# Designing a nanobody against a peptidoglycan binding-like domain-containing protein

Target, a peptidoglycan binding-like domain-containing protein: MRKNTLPHRVTAAMAAGLLLAALPASAHASSPAPGPADPPASIPAAAGRTGAPAATAASETSGTADAFNGLDALDSRGLRVFQQRHGLPPTGRVDPATARLLTAATDGERHALFIEPSDLGPDQLANARTVIGVGKGADIPVRGQVIALMTAMQESTFVNHTIPVDNDSLGVFQQRPSMGWGTPEQITHVPTSAKSFYGVADFGRNPGLLQIDGWESMDAGRACQAVQRSARPDRYARWEAFARDLLEQEGPSVDPVG

Starting nanobody (numbered sequentially along the chain): EVQLQASGGGLVQAGGSLRLSCAASGSTFTFNTMAWYRQSPGKERELVAKSLGSHKTYADSVKGRFTISNDAAKNTVDLQMNSLKPEDTAVYYCNARAFYYDGGGPGALDVWGQGTQVTVSS

Every structure here is computed rather than measured, and each verdict on binding is a prediction drawn from the modeled interface.

## 1. T33V/S54H/F99V

The nanobody's Thr33 and Ser54 graze target Gln211 and Glu216 respectively, while its Phe99, in CDR3, rests against Arg205, Asn206, Pro207 and Gln211. What does swapping all three do?

Result: Predicted affinity falls sharply, and the starting design remains the incumbent. No reliable pose emerges. Valine may be too small to cover the surface under the phenyl ring, but the other swaps could share the blame.

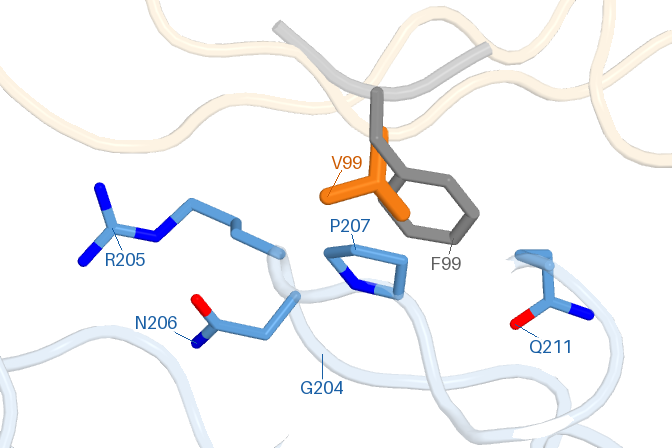
F99V beside target Arg205, Asn206, Pro207 and Gln211, with the old side chain gray, the new one orange and target residues blue. Throughout, dashed lines are the polar contacts of just the one model drawn; a bond that most other predictions lack is treated as absent in the text.

## 2. T57L

Thr57, in the nanobody's CDR2, has no lasting contact with the target. How does a longer, nonpolar side chain fare?

Result: The design outperforms by a wide margin in silico and becomes the incumbent. Leu57 packs against target Ala138 and Val200, probably covering a hydrophobic patch that threonine leaves unused. The pose shifts as well: nanobody Lys50 hydrogen-bonds to the Val200 backbone, Leu52 meets Val200, and His55 reaches Ile140.

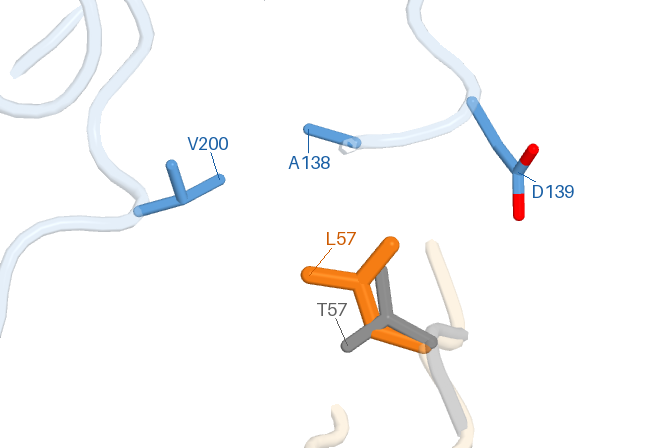
T57L with target Ala138, Asp139 and Val200.

## 3. Y100R/Y101H/D102E

In CDR3, Tyr100 has no steady partner, Tyr101 lies against target Arg229, and Asp102 touches target His8. What follows from changing this whole stretch?

Result: A steep fall in predicted affinity leaves the incumbent in place. His101 only brushes Arg229, and neither Arg100 nor Glu102 holds a contact. In the altered pose, nanobody Leu52 loses Val200, His55 loses Ile140, and Arg97 loses a hydrogen bond to the Asp202 backbone. The cost may lie in this wider loosening, which cannot be traced to one swap.

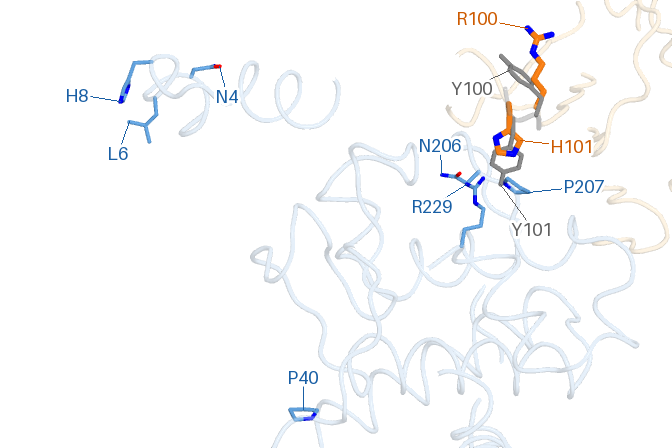
Y101H and Y100R with target residues including His8, Asn206, Pro207 and Arg229.

## 4. Y101F/G104H/P106F

Nanobody Tyr101 leans on target Arg229, and Gly104 has no regular contact. Pro106 packs against target Arg205 and Asn206, and its backbone hydrogen-bonds to Arg205. How do these three swaps compare with the incumbent?

Result: Predicted affinity holds level, so none is kept. Phe101 moves to target Leu19 and Leu23, while His104 finds no partner. Phe106 retains the backbone bond and meets Leu23, Pro207 and Arg229. The loop seems to trade one set of contacts for another of similar worth.

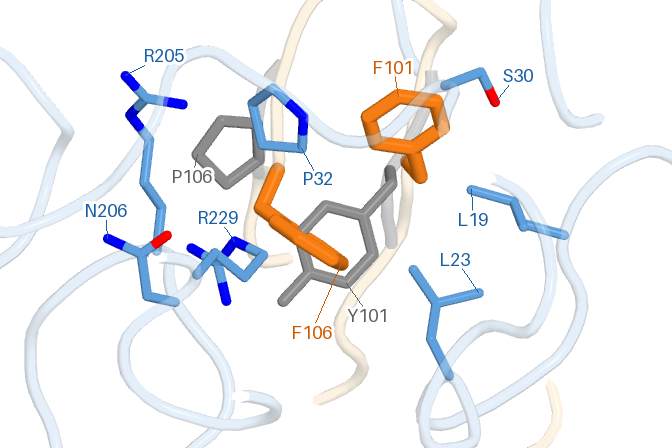
P106F and Y101F with target Leu19, Leu23, Arg205, Asn206 and Arg229.

## 5. L52I

Leu52, in CDR2, sits against target Val200 and Leu210. Does moving the branch point of its side chain matter?

Result: Predicted affinity rises, making this design the incumbent. Ile52 keeps both hydrophobic partners and adds Gln211, and with the pose adjusted, nanobody Thr33 hydrogen-bonds to Gln211 too. Since isoleucine and leucine are alike in size and chemistry, the gain probably comes from shape.

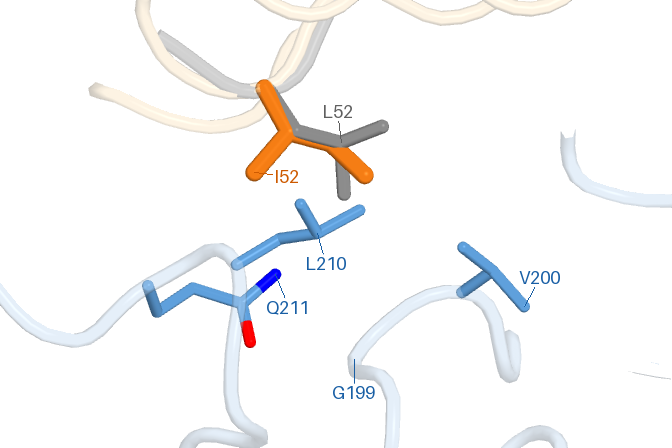
L52I with target Val200, Leu210 and Gln211.

## 6. A108V

Ala108, in CDR3, makes only glancing contact with target Gly204 and Arg205. What does a little more bulk do?

Result: The design ties in silico, and the incumbent stays. Val108 packs against Arg205, while nanobody Arg97 gains a hydrogen bond to the Ala201 backbone and contact with Asp202. Why these additions bring no benefit is unclear.

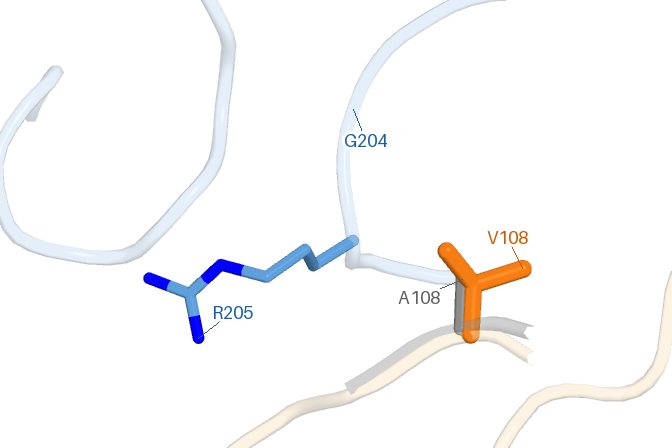
A108V with target Gly204 and Arg205.

## 7. G53R/G105Q/A108V

Neither Gly53 in CDR2 nor Gly105 in CDR3 holds on to the target, and Ala108 skims target Gly204 and Arg205. What happens when all three grow?

Result: This design outperforms in silico, and all three swaps pass into the new incumbent. Arg53 forms salt bridges with target Asp213 and Glu216, hydrogen-bonds to the Leu210 backbone and lies against Gln211. Gln105 grazes Met179, Val108 meets Arg205, and nanobody Arg97 bonds to the Ala201 backbone. Because A108V alone is neutral, replacing one or both glycines probably contributes. Arginine suits the acidic patch, but its share is not isolated.

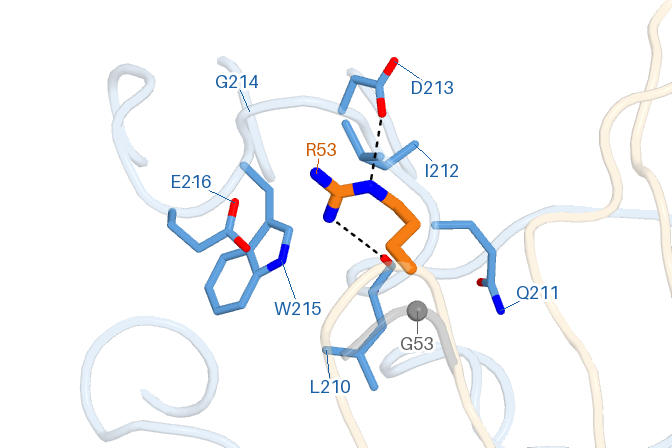
G53R with target Leu210, Gln211, Asp213 and Glu216.

## 8. R97Y

Arg97, at the base of CDR3, hydrogen-bonds to the backbone of target Ala201 and Gly204 and rests on Phe203. What comes of putting tyrosine there?

Result: Predicted affinity falls a long way, and the swap is dropped. The model yields no trustworthy pose. Arginine's long, flexible side chain can donate hydrogen bonds to several backbone carbonyls at once, an arrangement tyrosine probably cannot reproduce.

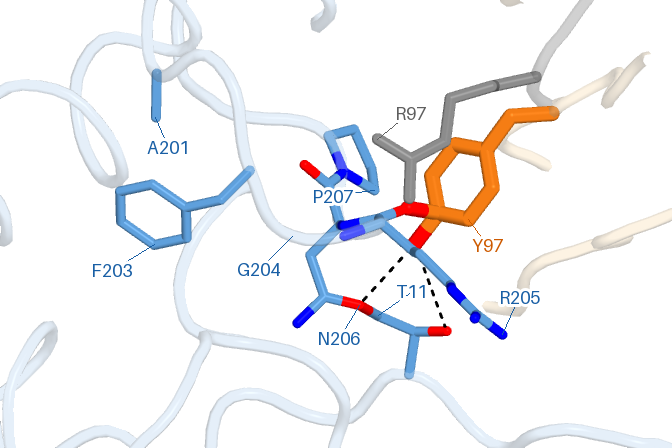
R97Y with target Ala201, Phe203 and Gly204.

## 9. P106G

In the incumbent, Pro106 touches target Met179, Arg205 and Asn206, with a hydrogen bond from its backbone to Arg205. How much does its ring matter?

Result: There is no real change in predicted affinity, and proline stays. Gly106 gives up the packing but keeps the hydrogen bond, and neighboring Gly107 adds a backbone-to-backbone bond with Arg205. The main chain may matter more here than the side chain, or the new bond may offset the loss.

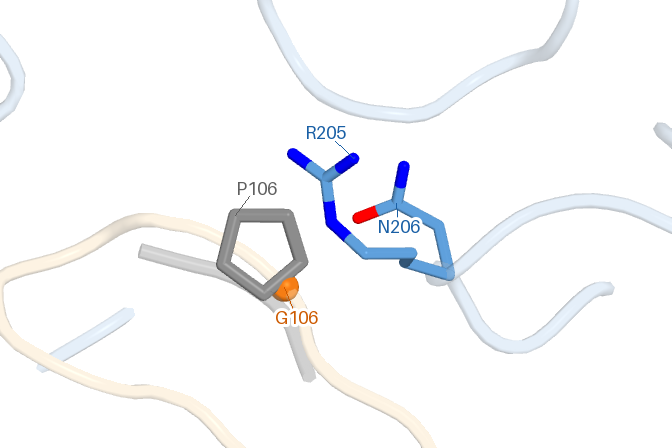
P106G with target Arg205 and Asn206.

## 10. H55K

His55, in CDR2, hydrogen-bonds to the backbone of target Ala138 and nestles against Asp139, Ile140 and Leu210. How does a positively charged lysine do here?

Result: It underperforms badly in silico, so the incumbent keeps histidine. Lys55 makes a salt bridge and a backbone hydrogen bond with Asp139 and still touches Leu210, but the Ala138 bond and Ile140 contact disappear. Elsewhere, nanobody Arg53 packs against Asp213 and Tyr101 bonds to Arg229. The compact ring's fit is apparently worth more than the new charge pair.

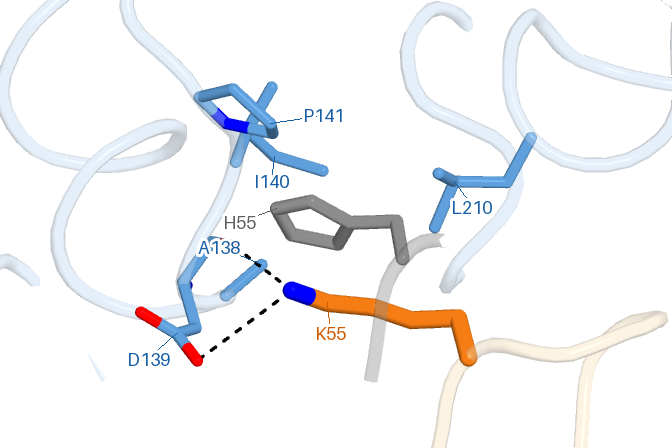
H55K with target Ala138, Asp139, Ile140 and Leu210.

## 11. F29L

Phe29, in CDR1, makes no consistent contact with the target. Does a smaller hydrophobic residue alter anything?

Result: Predicted affinity is essentially unchanged, as is the incumbent. Leu29 also lacks a partner, which likely explains the tie. A shift in pose brings nanobody Leu57 against Asp139 and Arg97 against Asp202, to no evident advantage.

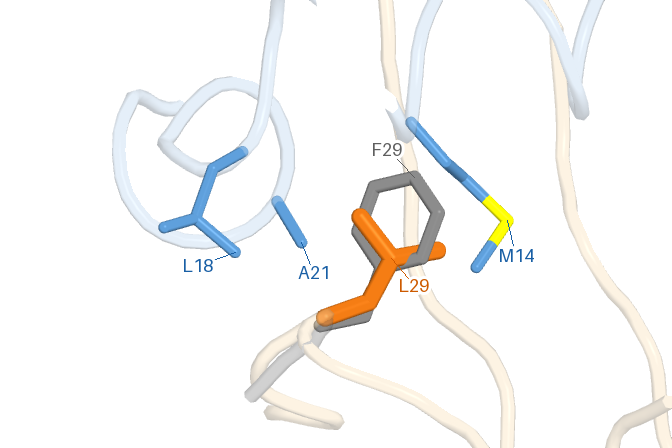
F29L with target Met14, Leu18 and Ala21.

## 12. T33R/F99N/P106Q

Nanobody Thr33 now hydrogen-bonds to target Gln211. Phe99 covers Arg205 through Pro207 plus Gln211, and Pro106 touches Met179 and Asn206 while bonding to Arg205. What do three polar replacements do?

Result: The design underperforms heavily in silico and is set aside. It has no dependable pose. Position 106 tolerates other swaps, so suspicion falls on positions 33 and 99. Both also change in design 1, however, and their effects cannot be separated.

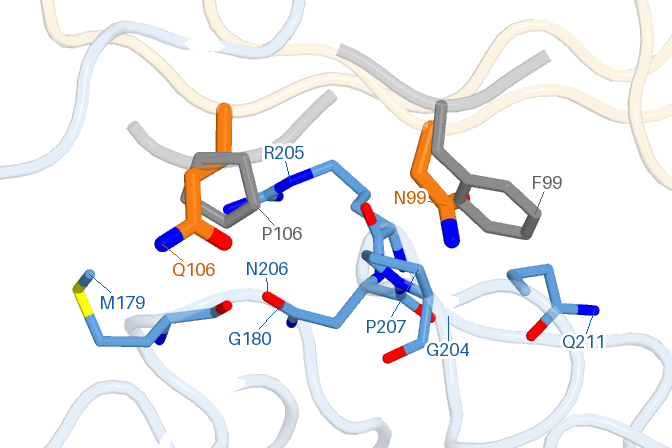
F99N and P106Q with target Met179, Arg205, Asn206, Pro207 and Gln211.

## 13. Y101R

The nanobody's Tyr101 rests on target Arg229. What happens if it becomes an arginine itself?

Result: Predicted affinity neither rises nor falls appreciably, and tyrosine is retained. Arg101 still packs against Arg229 and adds a hydrogen bond to Asn206. That bond may balance the repulsion between the two positive charges.

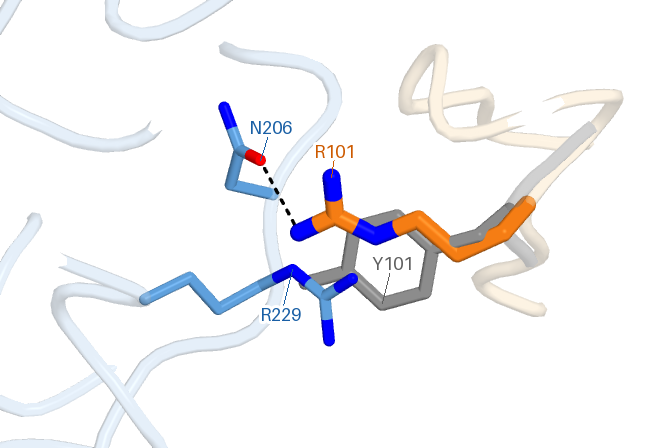
Y101R with target Asn206 and Arg229.

## 14. R53S/Y101F/Q105I

Nanobody Arg53 pairs with target Asp213 and Glu216 and also engages Leu210 and Gln211. Tyr101 lies on Arg229, and Gln105 brushes Met179. How does the design fare with all three replaced?

Result: It draws level in silico, so the incumbent stands. Ser53 merely grazes Leu210, Phe101 packs against Pro207 and Arg229, and Ile105 stays in light contact with Met179. Either the lost salt bridges matter less than their appearance suggests, or the other swaps compensate.

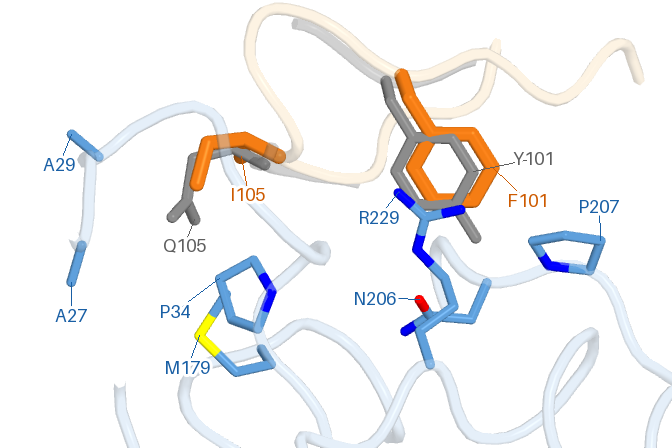
Y101F and Q105I with target Met179, Asn206, Pro207 and Arg229.

## 15. R97L

Nanobody Arg97 lies against target Phe203 and bonds to the Ala201 and Gly204 backbone. What is the effect of a purely hydrophobic side chain?

Result: The fall in predicted affinity is large, and arginine remains. As with tyrosine, no credible pose is found. Leucine's side chain cannot donate hydrogen bonds, which supports the inference that this site depends on arginine's reach and polar tip.

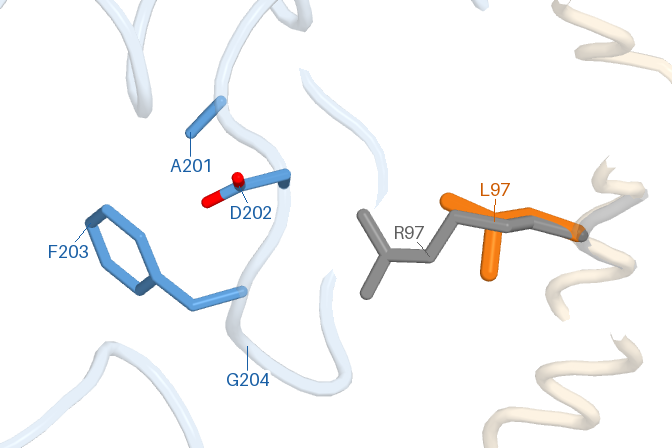
R97L with target Ala201, Asp202, Phe203 and Gly204.

## 16. F29R

Nanobody Phe29 still has no stable partner on the target. Does a long, charged side chain make a difference?

Result: Predicted affinity stays about where it is, and the swap is not adopted. Arg29 makes no steady contact either. Together with F29L, this suggests that the position lies outside the working interface.

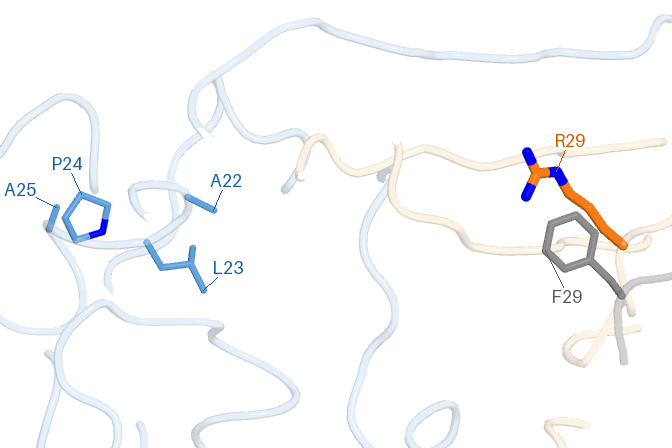
F29R with target Ala22, Leu23, Pro24 and Ala25.

## What does this target want from a binder?

Design 7 is the best overall, carrying L52I/G53R/T57L/G105Q/A108V. It has a confidently modeled interface and far outperforms the starting nanobody in silico.

Final nanobody: EVQLQASGGGLVQAGGSLRLSCAASGSTFTFNTMAWYRQSPGKERELVAKSIRSHKLYADSVKGRFTISNDAAKNTVDLQMNSLKPEDTAVYYCNARAFYYDGGQPGVLDVWGQGTQVTVSS

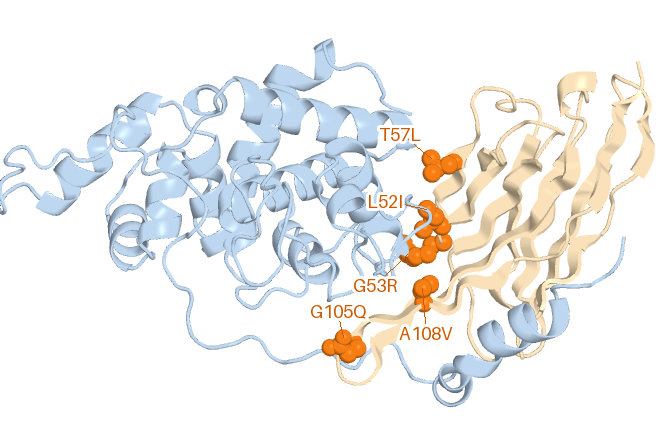
The final complex, with the target pale blue, the nanobody pale orange and side chains that differ from the start as orange spheres.

The predictions favor well-fitted hydrophobic side chains in CDR2: Leu57 against target Ala138 and Val200, and Ile52 against Val200, Leu210 and Gln211. They also favor hydrogen bonds to the target's backbone, from His55 to Ala138 and from Arg97 to Ala201 and Gly204. Lys50 makes a similar bond to Val200, though its importance is untested.

Keeping the nanobody's aromatic Phe99 over target Arg205 through Pro207, and its small, polar Thr33 beside Gln211, looks prudent, although neither is swapped alone. Arg53 complements target Asp213 and Glu216 but may be dispensable. Nanobody positions 29, 101, 106 and 108 each accept a single swap with little predicted effect.

The predictions argue against tyrosine or leucine at 97, lysine at 55, and the combined Y100R/Y101H/D102E. On this surface, shape and backbone hydrogen bonds appear to be better guides than added charge pairs.